Scientist: The target is Rho termination protein, possibly just one domain of it, and the site spans strands, loops and part of a helix.

Target sequence: MYKVTTRFIDAGDDRRLYEVGDMYPRQGLTPSQERIKQLAGDNRFGKVYIELDEDLNEWTVKELKDLADRRGLEGYSGLKKAELVELLSDVK

Starting nanobody: QVQLQESGGGLVQAGGSLRLSCAASGSVSSVNVMTWYRQAPGKQREWVATMDEIEATFYASSVEGRFTLSRDNAKNTVYLQMNSLKPEDTAVYYCNLFDVRGNYWGQGTQVTVSS

A model of the two together, with the target as the first chain:
């Protein structure tokens, strides 16, 4: 999930409007990795519209464990949600 | 307010090329989407291609590989390069600008492709 940091109109999704603070993508949309990179700043103008959502309390346990794996953390498989959020919030 | 002016339409033989222009004037928002639609007689209006302010482009499958969008931000103008034209491309082509205030439409330009 990504948080919208700059208002944009999604030309790839029937001109859907995203406001700052909205979540990207909308339910039911599966954007390509190329589209995500483009919206995250990999475009000719360097404009950033979305950033990875770091409000970990709003994430599912599965999403938190996937993030822990991507960050190369270990020992998280038995953690409760609150413990996962604490673990990921303390990694600076 | 935004005004749109299409140009570049005309009569062309099959296999030929045309370049359509859509010039926007007035208070154009920096967050916008410019779209080409077309409508043939007796048919519903059809989406053709869309471009946003970072030049992300999206095409209908019927025109992909033959039509190319480009943009001149200094002139607030979008171009539709139409190559390998077919009689089925015959239509009135409409430019649309969409922003948070709504839709703005041009009056359309006729493209006629003869066999």
């Amino acid at each position: 999930m990504y948080k919208v940091t700059t208002r944009f109109i999604d030309a790839g999704d029937d001109r859907r409007l995203y406001e700052v603070g909205d979540m990207y993508p909308r339910q039911g949309l599966t954007p390509s990795q190329e589209r995500i990179k483009q919206l995250a700043g990999d475009n000719r103008f360097g404009k950033v519209y979305i950033e990875l959502d770091e409000d970990l309390n709003e994430w599912t346990v599965k999403e938190l464990k996937d993030l822990a794996d991507r960050r190369g953390l270990e020992g998280y498989s038995g953690l409760k949600k609150a413990e996962l959020v604490e673990l990921l919030s303390d990694v600076k | 307010q935004v005004q749109l002016q299409e140009s570049g339409g005309g009569l062309v033989q099959a296999g030929g090329s045309l370049r359509l222009s859509c010039a926007a004037s007035g208070s154009v928002s920096s967050v916008n989407v410019m779209t080409w639609y077309r409508q043939a007689p007796g048919k519903q209006r059809e989406w053709v291609a869309t471009m946003d302010e970072i030049e992300a482009t999206f095409y209908a499958s019927s025109v992909e590989g033959r039509f190319t969008l480009s943009r001149d931000n200094a002139k607030n103008t979008v171009y539709l390069q139409m190559n390998s034209l077919k009689p089925e491309d015959t239509a009135v082509y409409y430019c649309n600008l969409f922003d948070v205030r709504g839709n703005y439409w041009g009056q359309g330009t006729q493209v006629t492709v003869s066999s």

How do they meet?

Colleague: All structures and outcomes here are computed, with nothing measured. Numbering is sequential along each chain. The nanobody's CDR1 and CDR3 loops cover the strands around target Ile9 and Arg15, while CDR2 reaches target Ala11, Arg44 and Phe45.

Scientist: In the nanobody, what comes of valine 33 to tyrosine, isoleucine 54 to leucine, asparagine 96 to tyrosine and aspartate 99 to leucine?

Colleague: By the score, that is far inferior to the parent, our best design so far. Val33 originally touches target Ile9, Ala11 and Arg15, and Asn96 hydrogen-bonds to that arginine. Tyrosines may crowd this patch, but the variant has no reliable placement.

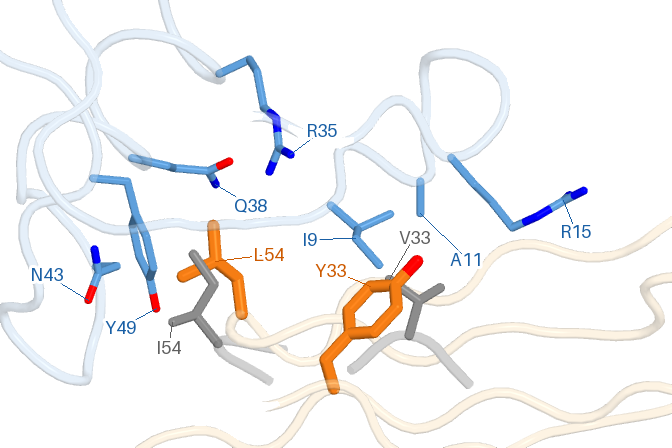
Isoleucine 54 to leucine and valine 33 to tyrosine, with old side chains gray, new ones orange, and target residues including Ile9 and Tyr49 blue. Here and below, any dashes link polar atoms that lie close in one sampled model; only those that persist from model to model count as bonds in the text.

Scientist: And threonine 35 to tyrosine with aspartate 52 to valine?

Colleague: They are expected to hurt greatly. In the parent, Thr35 has no stable contact and Asp52 only grazes target Ala11 and Arg35. With the new arrangement uncertain, contacts don't explain the drop.

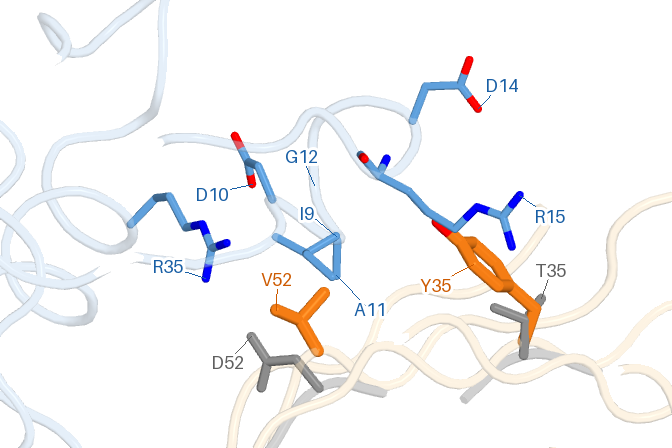
Aspartate 52 to valine and threonine 35 to tyrosine, overlaid on the parent's pose near target Arg15 and Arg35.

Scientist: What about asparagine 32 to tyrosine, isoleucine 54 to leucine, asparagine 96 to glycine and asparagine 103 to arginine?

Colleague: Predicted binding diminishes sharply, without a dependable structure. Both CDR3 asparagines hydrogen-bond to target Arg15 in the parent. Glycine has no side chain to offer it, and arginine may repel it.

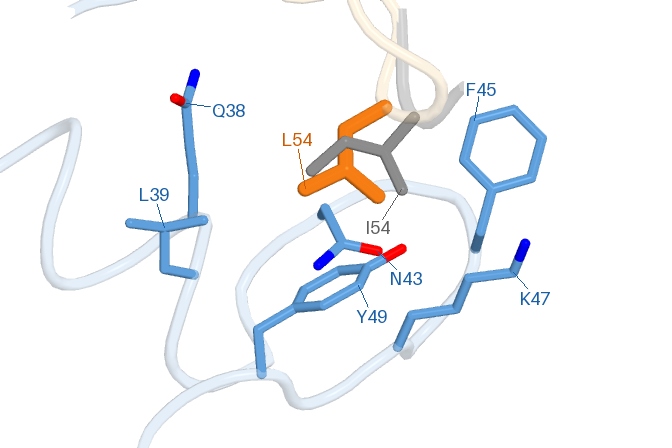
Isoleucine 54 to leucine among target Gln38, Phe45 and Tyr49.

Scientist: Phenylalanine 58 to valine and phenylalanine 98 to proline?

Colleague: This step scores as far inferior. It removes the rings covering target Ala11 and Gly12, and target Ile9 and Arg15, respectively. Proline might also distort CDR3, though the new geometry is unclear.

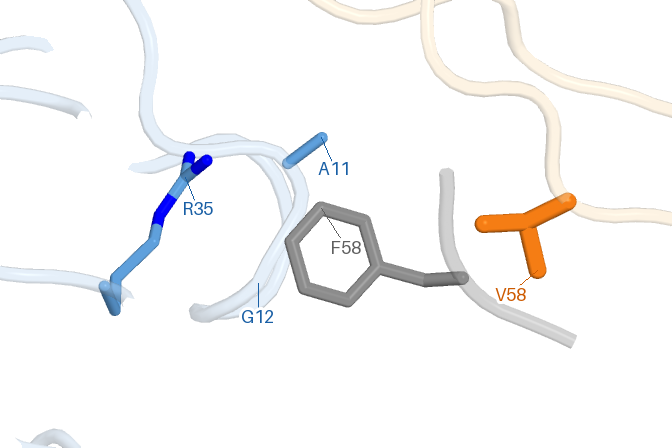
Phenylalanine 58 to valine beside target Ala11, Gly12 and Arg35.

Scientist: How about glutamate 53 to glutamine and valine 100 to tryptophan?

Colleague: The pair is predicted to boost binding and becomes the parent. In CDR3, Val100 touches target Arg7 and Leu17; the broader tryptophan also reaches target Phe8 and Ile9 and hydrogen-bonds to Glu19. Binder position 53 trades a hydrogen bond with target Tyr49 for one with the Ile9 backbone. Binder Phe98 gains target Leu17, while binder Val31, Val33 and Ile54 lose some packing.

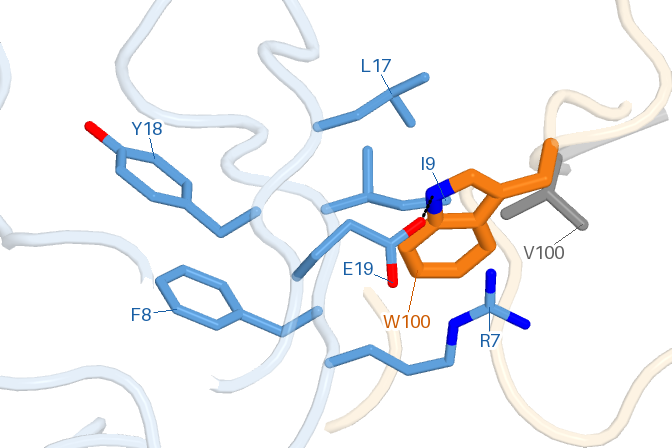
Valine 100 to tryptophan near target Arg7, Leu17 and Glu19.

Scientist: What follows from valine 31 to tyrosine and tryptophan 100 to methionine?

Colleague: A large expected loss. Flexible methionine lacks the flat ring and the NH that bonds to target Glu19, and tyrosine may be too bulky where Val31 meets target Ile9. Neither new residue can be placed reliably.

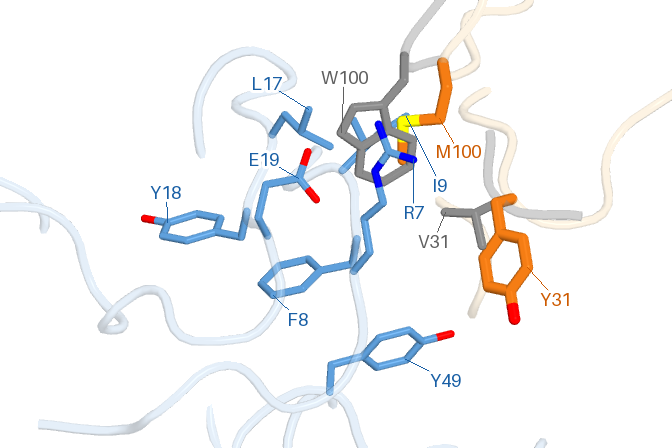
Tryptophan 100 to methionine and valine 31 to tyrosine around target Phe8, Ile9 and Glu19.

Scientist: Valine 33 to proline, aspartate 52 to histidine, phenylalanine 58 to valine and phenylalanine 98 to glutamine?

Colleague: Together they are expected to hurt badly. The parent's Asp52 now forms a salt bridge with target Arg35. Removing that charge and both aromatic rings plausibly costs grip, although no trustworthy complex emerges.

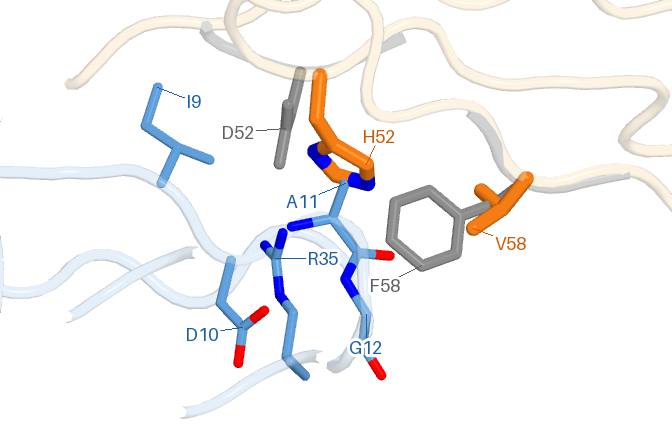
Aspartate 52 to histidine and phenylalanine 58 to valine, overlaid on the parent's pose near target Ala11 and Arg35.

Scientist: And threonine 35 to isoleucine with asparagine 103 to arginine?

Colleague: Far inferior by the score. Thr35 only brushes target Arg15, while Asn103 hydrogen-bonds to it. Repulsion between arginines is again plausible, but the binding geometry is unresolved.

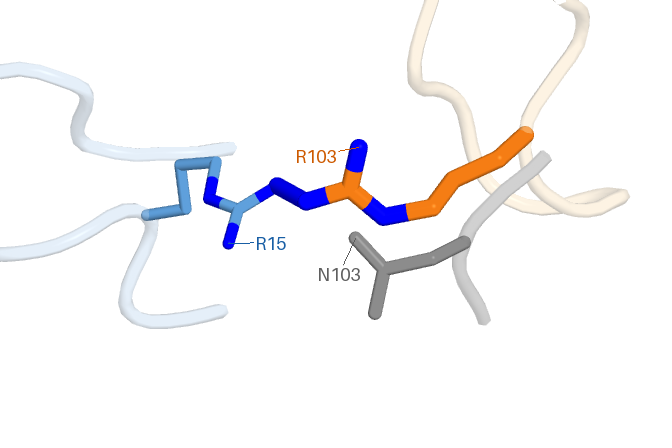
Asparagine 103 to arginine beside target Arg15.

Scientist: What do isoleucine 54 to phenylalanine and phenylalanine 98 to asparagine do?

Colleague: They are predicted to diminish binding greatly, leaving the placement uncertain. Ile54 nestles among target Gln38, Asn43, Phe45 and Tyr49, where a ring may fit poorly. Small, polar asparagine probably cannot replace Phe98 against target Ile9, Arg15 and Leu17.

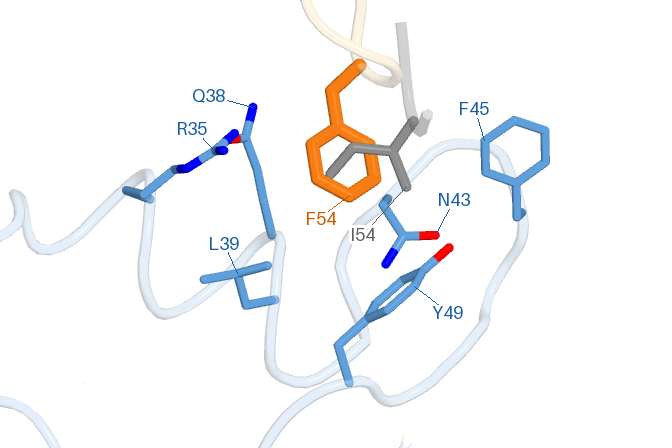
Isoleucine 54 to phenylalanine among target Gln38, Phe45 and Tyr49.

Scientist: Asparagine 32 to lysine and phenylalanine 58 to tryptophan?

Colleague: These are expected to help, and both carry forward. Position 32 still only skims target Ile9. Trp58 keeps target Ala11, Gly12 and Arg35, perhaps covering them more fully with its larger ring. Binder Val31, Val33 and Glu55 also gain packing, against target Phe8, Ala11 and Arg44 respectively. Neither mutation can be credited alone.

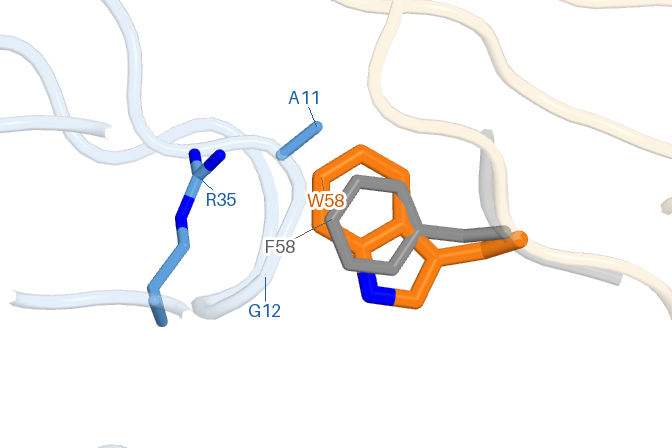
Phenylalanine 58 to tryptophan beside target Ala11, Gly12 and Arg35.

Scientist: How does glutamate 55 to tyrosine fare with asparagine 103 to aspartate?

Colleague: It is inferior by the score. Tyr55 stays against target Arg44 and Phe45 but forfeits the salt bridge to Arg44. Asp103 turns a hydrogen bond with target Arg15 into a salt bridge, while binder Gln53 loses contact with target Tyr49. A new charge pair evidently doesn't guarantee a net gain.

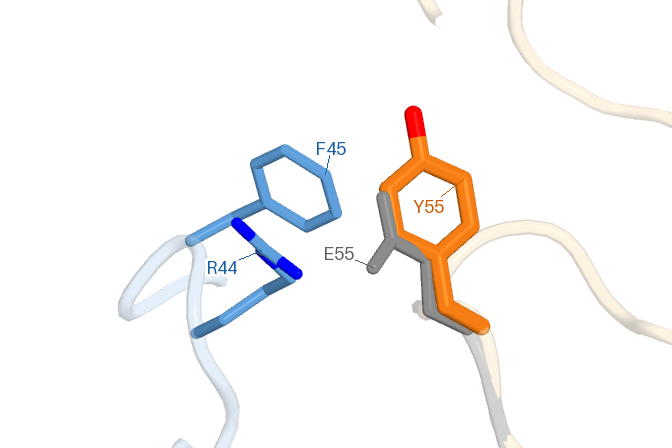
Glutamate 55 to tyrosine beside target Arg44 and Phe45.

Scientist: Valine 33 to isoleucine, isoleucine 54 to histidine, glutamate 55 to aspartate and tryptophan 58 to isoleucine?

Colleague: Predicted binding falls steeply, with no convincing arrangement. CDR2 may suffer from a more polar residue by target Phe45, a shorter reach to target Arg44 and no ring over target Gly12.

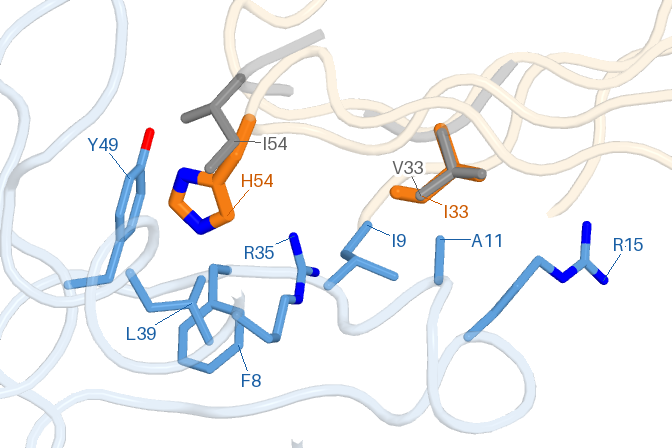
Isoleucine 54 to histidine and valine 33 to isoleucine, overlaid on the parent's pose near target Ile9 and Tyr49.

Scientist: What of isoleucine 54 to leucine, glutamate 55 to tyrosine, aspartate 99 to glycine and asparagine 103 to isoleucine?

Colleague: The score rates this step far inferior. It removes the groups that bond with target Arg44 and Arg15 from positions 55 and 103, and glycine could loosen CDR3. The replacement contacts are unknown.

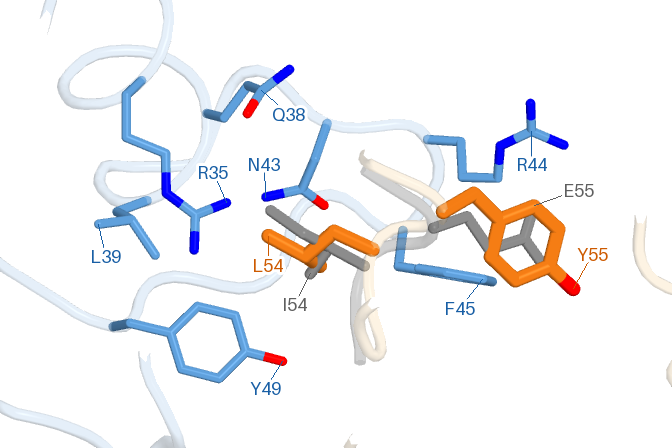
Isoleucine 54 to leucine and glutamate 55 to tyrosine near target Arg44, Phe45 and Tyr49.

Scientist: Lysine 32 to leucine and phenylalanine 98 to leucine?

Colleague: They are expected to hurt severely. Position 32 loses its faint touch on target Ile9. Leu98 retains target Ile9 and Arg15 but misses Leu17, and binder Trp100 loses its hydrogen bond to target Glu19. The ring's reach may matter as much as its hydrophobicity.

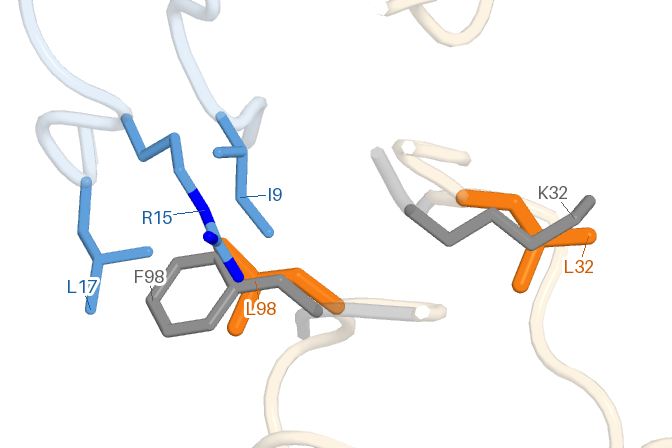
Phenylalanine 98 to leucine and lysine 32 to leucine near target Ile9, Arg15 and Leu17.

Scientist: And valine 31 to aspartate, threonine 50 to serine, glutamate 55 to tyrosine and arginine 101 to asparagine?

Colleague: That set is superior by the score and becomes the parent. Asp31 swaps packing against target Phe8 and Ile9 for light contact with Arg7 and Ile9. Position 50 still grazes target Ala11, and position 101 still has no stable partner. Tyr55 again lies against target Arg44 and Phe45 without the salt bridge. Binder Trp100 and Asn103 lose their hydrogen bonds, and framework Arg71 approaches the like-charged target Arg44. These contacts don't explain the gain.

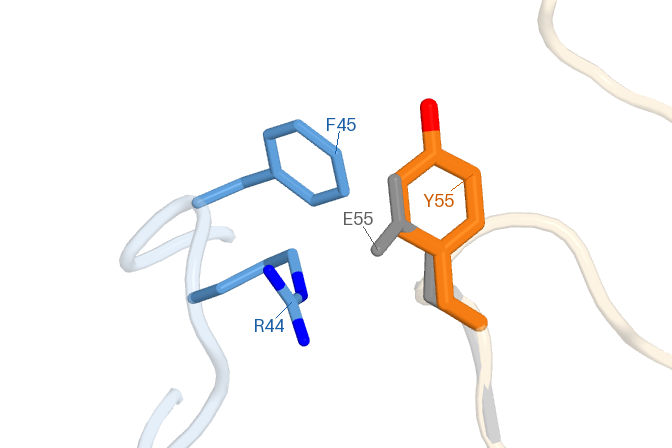
Glutamate 55 to tyrosine with target Arg44 and Phe45.

Scientist: Tryptophan 58 to phenylalanine and tryptophan 100 to valine?

Colleague: These reversions greatly diminish predicted binding. Phe58 keeps the same partners, but Val100 holds only target Arg7, losing Phe8, Ile9, Leu17 and Glu19. Binder Phe98 also loses target Leu17. That suggests position 100 matters, without isolating it.

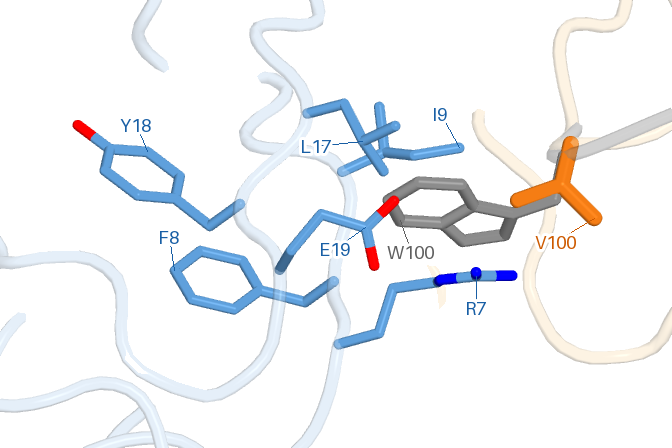
Tryptophan 100 to valine near target Arg7, Leu17 and Glu19.

Scientist: What about isoleucine 54 to tyrosine and tryptophan 58 to threonine?

Colleague: The result scores as far inferior. Tyr54 keeps isoleucine's neighbours and adds a hydrogen bond to target Arg35, but Thr58 loses hold of target Ala11, Gly12 and Arg35. The added bond apparently cannot offset the missing ring.

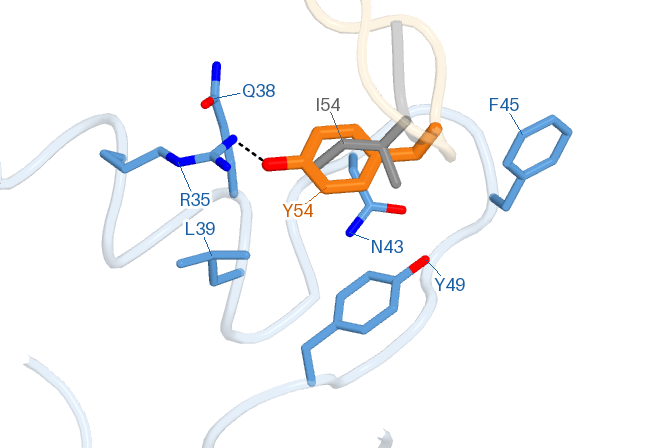
Isoleucine 54 to tyrosine among target Arg35, Phe45 and Tyr49.

Scientist: Which design is best overall?

Colleague: The one carrying Asp31, Lys32, Ser50, Gln53, Tyr55, Trp58, Trp100 and Asn101. It is far superior to the start by the score, with moderate confidence in its predicted interface.

Its sequence: QVQLQESGGGLVQAGGSLRLSCAASGSVSSDKVMTWYRQAPGKQREWVASMDQIYATWYASSVEGRFTLSRDNAKNTVYLQMNSLKPEDTAVYYCNLFDWNGNYWGQGTQVTVSS

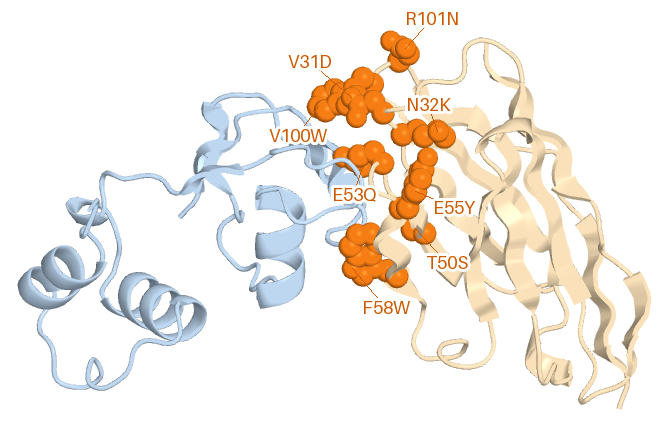
The final complex, with the target pale blue, the nanobody pale orange and side chains that differ from the start as orange spheres.

Scientist: So what does this target want from a binder?

Colleague: The predictions favor broad aromatic side chains: Phe98 and Trp100 over the strands around target Ile9 and Leu17, and Trp58 over target Ala11, Gly12 and Arg35. They favor compact, branched hydrophobics too, with Val33 by target Ile9 and Ile54 by target Phe45 and Tyr49. Polar support comes from Asp52 pairing with target Arg35, Gln53 bonding to the target Ile9 backbone, and Asn96 bonding to target Arg15. Position 55 can take tyrosine in some combinations, so its salt bridge seems dispensable.

They disfavor shrinking the rings at 58, 98 and 100, replacing Val33 or Ile54, or putting arginine at 103 beside target Arg15. Since every step combines mutations, each single-position preference remains an inference.